Engineer: What is the target, and where does the binder sit?

Analyst: It is a transcriptional regulator, possibly just one domain, and the site is a mostly helical surface. All structures and outcomes here are computed predictions, untested by experiment.

Engineer: The target sequence is MTHETKTMEVPVAIADRVQALIDGYVANEKFKTERKEVVNNFLAMDGLSCEMAVYSLAQDELLDTLRFVYELSGTNSKFIKNILTQSRENPKKALSDAQRSSVKSMLFNLINDPSVVSAMKEI

The starting design, a 69-residue minibinder, is SSEEEELRRAADFDVDEARRIVRERLGDGVSPEVVEEAVERARRAFGILKLFLAVVNLSRVLRLAARRR

The two are predicted to dock like this:
């Protein structure tokens, strides 16, 4: 209960639409709070647990996470760019075992990058 | 969210691979109880990671919708 409220009379003809607007605002504020909690929990994971969790991701989830975190990092990696381009152009093609292992390792390192951690707190 | 939702989100977690990694990192002499504790922590982390992906995807969709309107 951190928001100021105001009581007002609302014409009956639009009361349902006004209530829907209020409900939408409340739901959005709840989502913002839950998002912060999820991000904080994600950043609080210990290294071993994080590594095992990343290693359990399916290829599409792994690549989606990599793309998001890489875009936050502000770094340039020809390998990551090539992998993301390849997966976009040919999404059903399986990565080789060597590619998958490298992607998992790079994602784990990016998640622990201080600039990425800082950027995630602002999303 | 209920405990059942958390377990459902973690259902795809690769327990056997996690157990293998734990034993590799901590050594074969570590008690089964310590191994299972580490695996359970990793299962919870996987659930958190899946939730994080859902939040990221939803946030991306909302930003695209706002730009179109």
């Amino acid at each position: 209960m951190t928001h100021e409220t105001k009581t007002m009379e609302v014409p009956v003809a639009i009361a349902d639409r006004v209530q829907a607007l209020i409900d939408g605002y409340v739901a959005n504020e709840k989502f913002k709070t839950e998002r912060k909690e999820v991000v904080n929990n994600f950043l609080a994971m210990d290294g071993l647990s994080c590594e095992m969790a990343v290693y359990s991701l399916a290829q599409d989830e792994l690549l989606d996470t990599l793309r998001f975190v890489y875009e936050l990092s502000g770094t340039n990696s020809k390998f990551i760019k090539n992998i993301l381009t390849q997966s976009r152009e040919n999404p059903k093609k399986a990565l080789s075992d060597a590619q998958r292992s490298s992607v998992k390792s790079m994602l784990f390192n990016l998640i622990n990058d201080p600039s990425v951690v800082s950027a995630m707190k602002e999303i | 969210s209920s405990e059942e939702e958390e377990l459902r989100r973690a259902a795809d977690f690769d327990v056997d691979e996690a157990r293998r990694i734990v034993r590799e990192r901590l050594g074969d002499g570590v008690s089964p109880e310590v191994v299972e504790e580490a695996v359970e922590r990793a299962r919870r982390a996987f659930g958190i990671l899946k939730l994080f992906l859902a939040v990221v995807n939803l946030s991306r969709v909302l930003r695209l919708a706002a730009r179109r309107r």

Changes always refer to the binder, and each design is compared with the best so far, the template. What does A38V+A42L+L62T do?

Analyst: A42 rests against target M52, which A38 only grazes, and L62 brushes target F31. The result is a large predicted loss, with no reliable pose. Crowding near M52 is plausible, though no single change can be blamed.

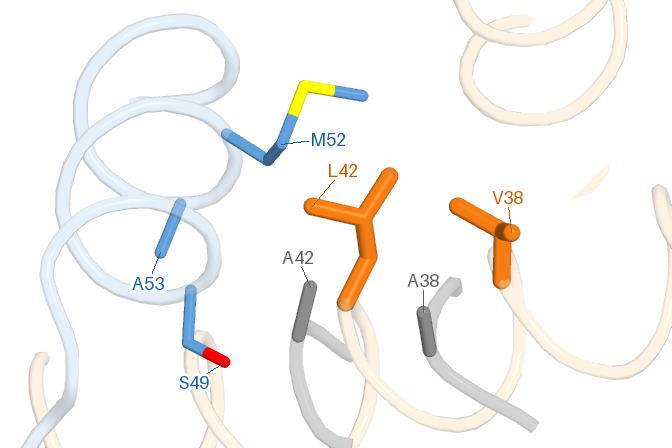
A42L and A38V near target S49, M52 and A53, with old side chains gray, new ones orange and target residues blue. These views use one predicted model apiece and draw its polar contacts as dashes; the text goes by what most predictions agree on, which may be fewer bonds.

Engineer: And F46A+R60F?

Analyst: F46 lies across target A53, S56 and L57, while R60 is near the like-charged target R67. This is a much poorer predicted binder, without a dependable placement. Removing the ring at 46 probably outweighs any relief from repulsion.

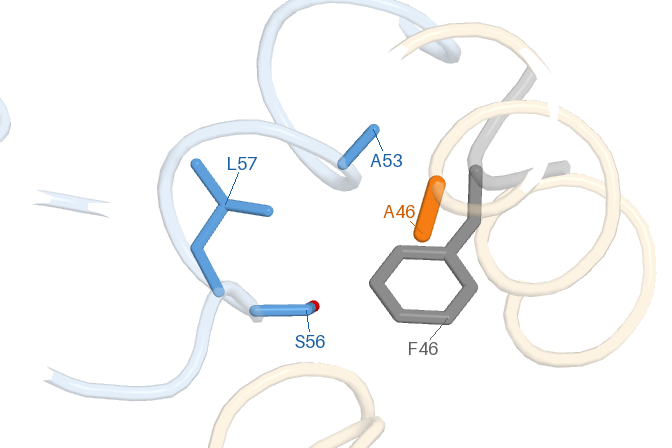
F46A beside target A53, S56 and L57.

Engineer: What about A18E+A42E+L49E?

Analyst: Both alanines touch target M52, and L49 nestles among target F42, A53, V54 and L57. Predicted binding is far weaker and the pose uncertain. Burying carboxylates against nonpolar groups likely costs them their water with little in return.

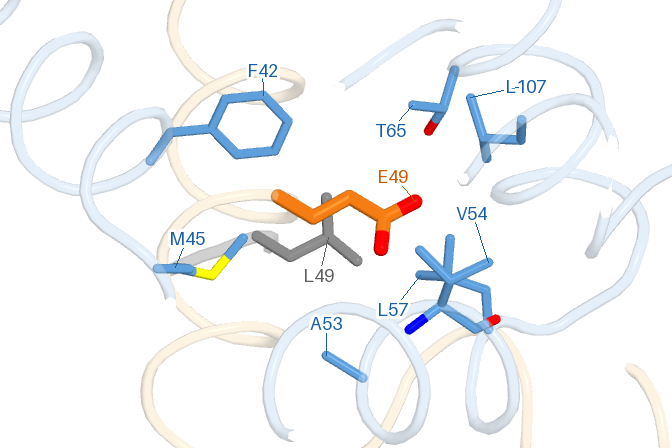
L49E overlaid on the earlier pose, among target F42, A53, V54 and L57.

Engineer: How does A45F+F46L fare?

Analyst: A45 meets target M45 and S49, next to F46 on the target's A53, S56 and L57 patch. The predicted loss is large, and no convincing complex forms. A ring may not fit at 45, or leucine may cover that patch poorly.

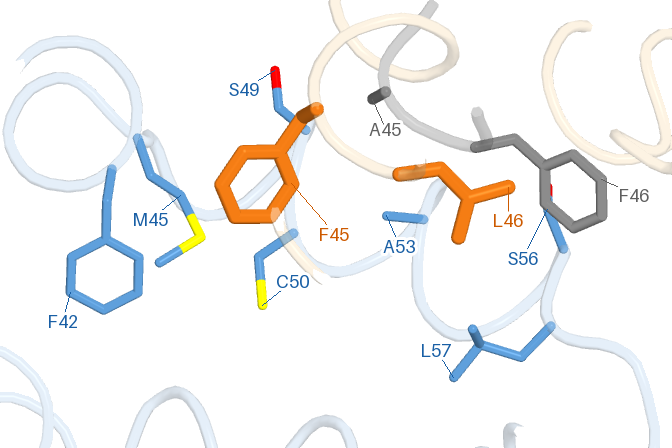
A45F and F46L near target M45, S49, A53, S56 and L57.

Engineer: And D14S+V55A+L62F?

Analyst: D14 makes a backbone hydrogen bond to target S56, V55 contacts target R35 and V38, and L62 skims target F31. The design is predicted to bind more weakly. S14 hardly reaches S56, A55 meets F31 instead, and F62 finds target N28. Those new contacts apparently fail to replace the old.

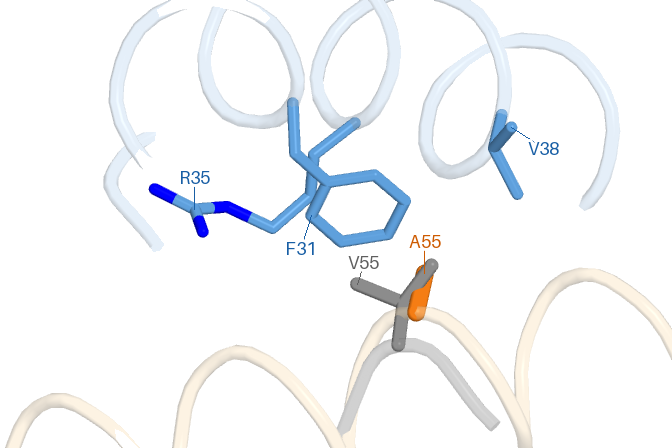
V55A near target F31, R35 and V38.

Engineer: What happens with A18V+A42M?

Analyst: Both alanines sit against target M52. It is a far poorer predicted binder, with no trustworthy pose. Every enlargement at 42 so far accompanies a large loss, suggesting tight space, although none is isolated.

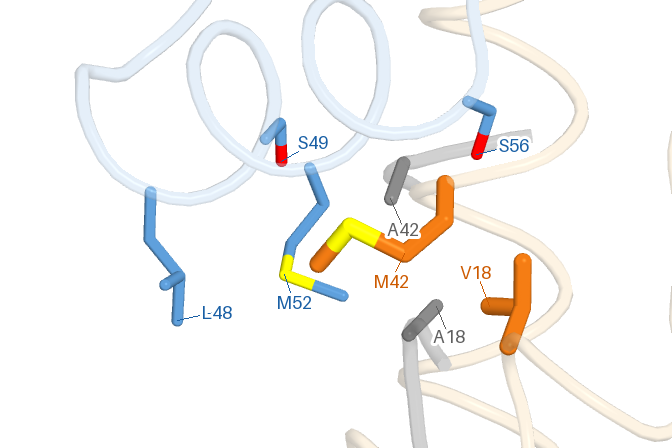
A42M and A18V around target L48, S49, M52 and S56.

Engineer: What about E24R+V30L+F46Y?

Analyst: E24 and V30 have no lasting target contact, and F46 covers target A53, S56 and L57. This brings a predicted gain and becomes the template. Y46 keeps that packing, R24 grazes target E51, and L30 stays off the target. Binder L26 now meets target L48, and binder S59 hydrogen-bonds to target R35, though binder D12 nears the like-charged target E61. Reversing the charge near E51 may help, but the credit cannot be divided.

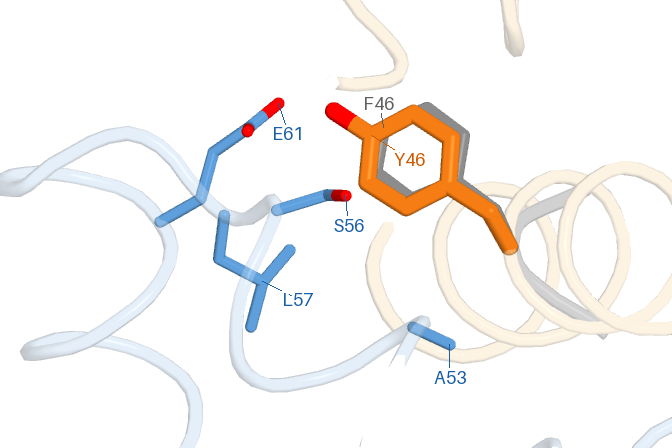
F46Y beside target A53, S56, L57 and E61.

Engineer: And L26Y alone?

Analyst: L26 leans on target L48. Tyrosine makes a poorer predicted binder. It still reaches L48, but binder R25 loses that contact and binder D14 leaves target S56. The ring may push its neighbours out of place.

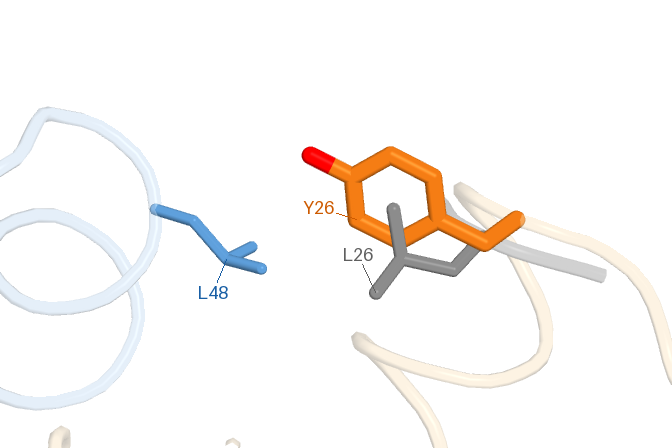
L26Y next to target L48.

Engineer: How about R24Y+Y46E?

Analyst: R24 lightly touches target E51, and Y46 spans target A53, S56 and L57. A large predicted loss follows, with the placement unresolved. Glutamate probably suits that largely nonpolar patch badly, and the positive charge near E51 also goes.

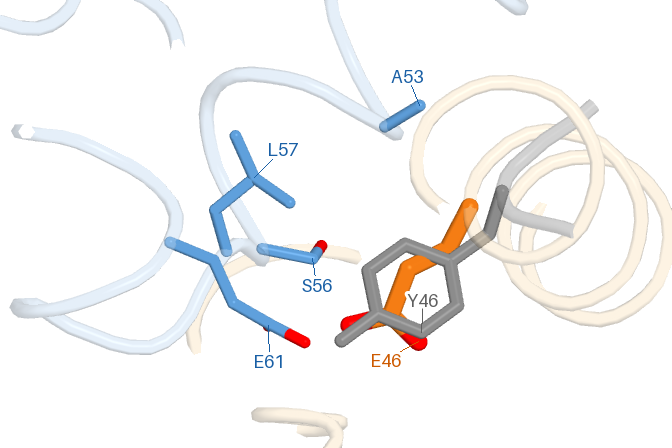
Y46E near target A53, S56, L57 and E61.

Engineer: What does K50L+L51R+V55I do?

Analyst: K50 forms a salt bridge with target E61, L51 contacts target V38, and V55 touches target R35 and V38. The design is predicted to bind much more weakly. L50 only brushes target L57 and E61, R51 remains on V38, and I55 adds target F31. Binder S59 loses its bond to R35. Losing the salt bridge and putting charge against valine are both plausible costs.

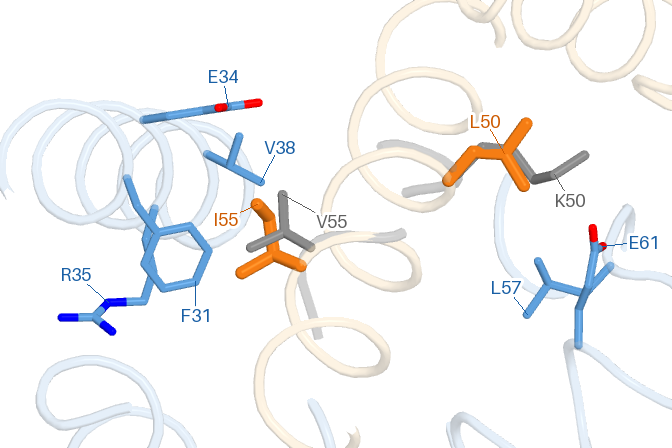
V55I and K50L near target F31, R35, V38, L57 and E61.

Engineer: And L26W?

Analyst: Again the leucine rests on target L48. Here the predicted loss is large. W26 keeps L48 and binder R41 gains a salt bridge with target D46, but binder D14 leaves target S56 and binder I21 leaves target M52. Together with tyrosine, this suggests that bigger rings disturb the neighbourhood more.

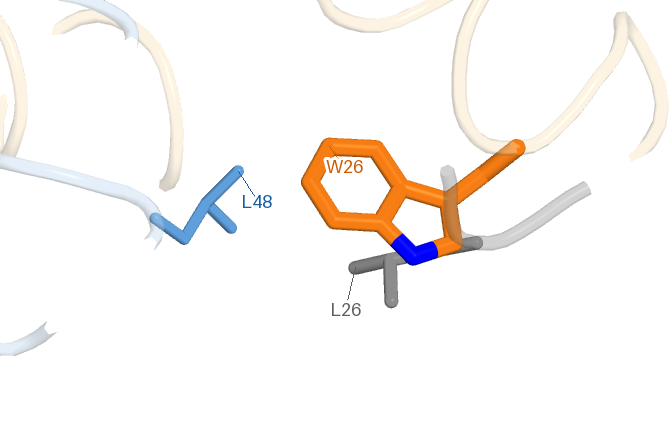
L26W next to target L48.

Engineer: What about F52L+L62A?

Analyst: F52 reaches target V39, F42, F68 and M120, and L62 now rests on target F31. The pair gives weaker predicted binding. L52 retains only F42 and M120, A62 has no stable contact, and binder V55 slips off target V38. The smaller side chains likely leave nonpolar surface uncovered.

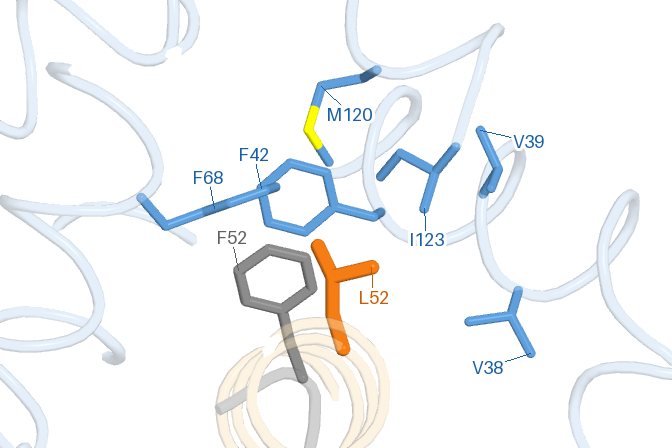
F52L among target V39, F42, F68 and M120.

Engineer: How does L49W fare?

Analyst: L49 sits among target F42, A53, V54 and L57. Predicted binding is essentially unchanged, so leucine stays. Tryptophan gives up A53, adds target M45, C50, T65 and L107, and hydrogen-bonds to T65. However, binder D14 and R25 lose packing, perhaps cancelling the benefit. This pocket appears to have spare room.

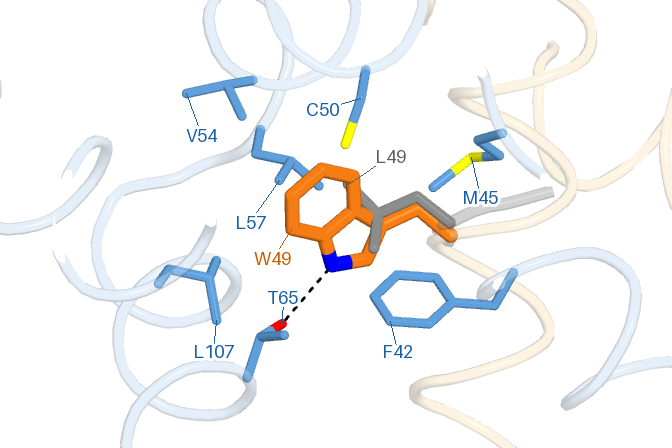
L49W among target F42, M45, C50, V54, L57, T65 and L107.

Engineer: And R60E+R63E?

Analyst: Neither arginine, both in binder helix 4, holds a steady target contact in the template. This is a better predicted binder and the new template. The glutamates make no steady contact either. Binder L53, N57 and L58 gain target L57, F68 and V69 respectively, while binder F52 loses F68, L53 loses T65, and D14 loses its bond to S56. The effect seems indirect, and the contacts don't reveal its cause.

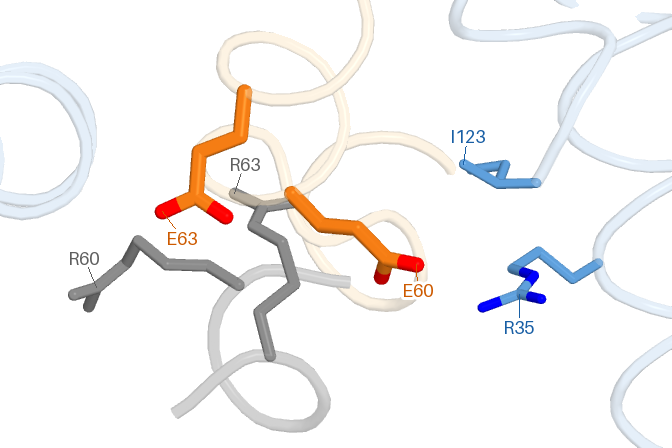
R60E and R63E near target R35 and I123, with the old binder overlaid on the new pose.

Engineer: What happens with N57D?

Analyst: N57, in a loop, touches target F68. The prediction hardly moves, and the template stands. D57 lets go of F68, so that contact probably matters little.

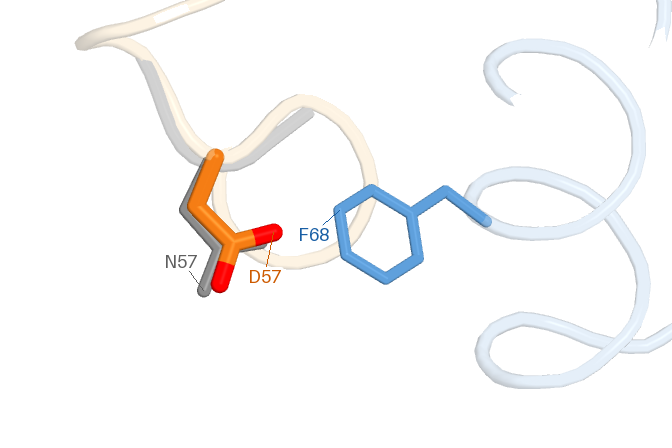
N57D near target F68.

Engineer: How about R41N+Y46M?

Analyst: R41 forms a salt bridge with target D46, and Y46 covers target A53, S56 and L57. It is predicted to bind more weakly. N41 loses its partner, M46 misses A53, and binder L53, V55 and L62 shed contacts despite some new packing nearby. Either the missing charge or the missing ring could be responsible.

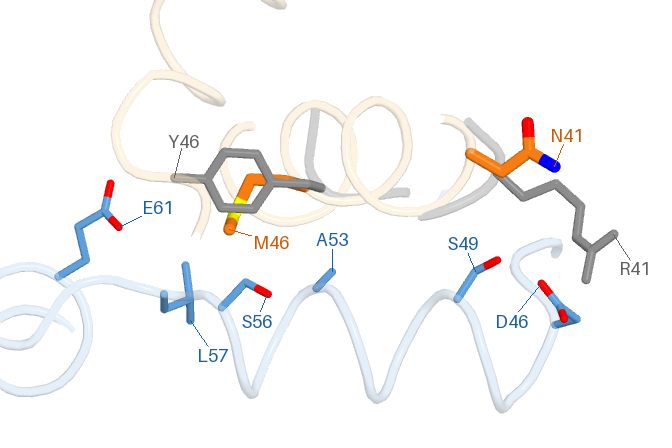
Y46M and R41N near target D46, A53, S56 and L57.

Engineer: And L53N+L58F+R69E?

Analyst: L53 contacts target L57, and L58 target V69 and I111. R69 has a salt bridge with target D113 and a hydrogen bond to target S115. The predicted loss is large. The binder shifts: N53 hydrogen-bonds to target T65 and the E61 backbone, F58 moves to target G24 and N28, and E69 has no partner. Binder V61 also leaves target V116 and A119. New polar contacts apparently cannot compensate for dislodging helix 4.

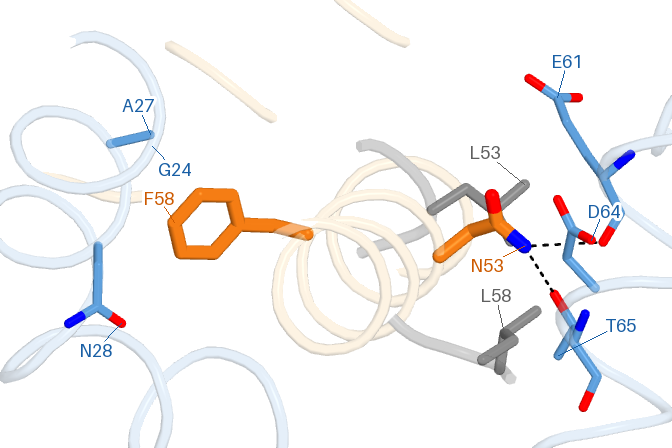
L58F and L53N near target G24, N28, E61 and T65, with the old binder overlaid on the new pose.

Engineer: What does A42G do?

Analyst: A42 presses its methyl group against target M52. The design is predicted to bind more tightly and becomes the template. G42 only skims target S49, M52 and A53. Binder F13 gains M52, E17 gains target Y55, and D14 recovers its bond to target S56, although binder N57, L58 and V61 lose some contacts. Removing the methyl probably lets the binder settle closer, consistent with the losses whenever 42 is enlarged.

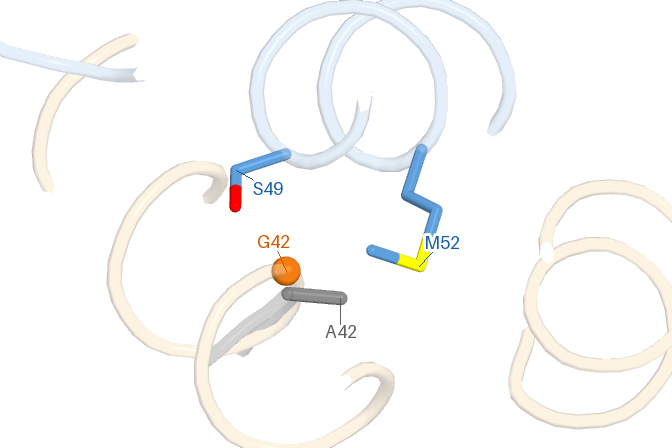
A42G beside target S49 and M52.

Engineer: Which design is best overall?

Analyst: That one, carrying E24R+V30L+A42G+F46Y+R60E+R63E. It is a far better predicted binder than the start, with a confidently modelled interface. Its sequence is SSEEEELRRAADFDVDEARRIVRRRLGDGLSPEVVEEAVERGRRAYGILKLFLAVVNLSEVLELAARRR

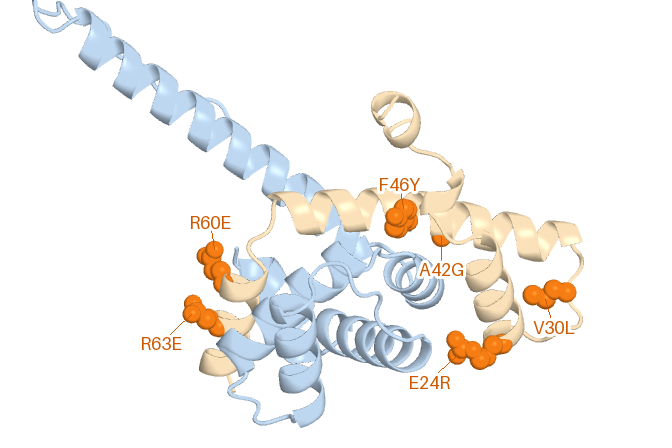
The final complex, with the target pale blue, the binder pale orange and side chains that differ from the start as orange spheres.

Engineer: So what does this target want from a binder?

Analyst: The predictions favor a nonpolar core along binder helix 3: I48, L49 and F52 around target F42, and an aromatic ring at 46 over target A53, S56 and L57. Around target M52, they favor glycine at 42 and keeping alanine at 18 and 45. Leucine at 26 suits target L48, and binder V61 and L62 extend the packing toward target V116, A119 and M120.

At the rim, the modelled salt bridges pair binder R24 and R25 with target E51, K50 with E61, R68 with E122, and R69 with D113. Glutamates at 60 and 63 are favored as a pair.

The predictions argue against large rings at 26, bulk near M52, charges in the core, and shrinking 46 or 52. Only the preferences at 26 and for glycine at 42 rest on single changes, so the others are less certain.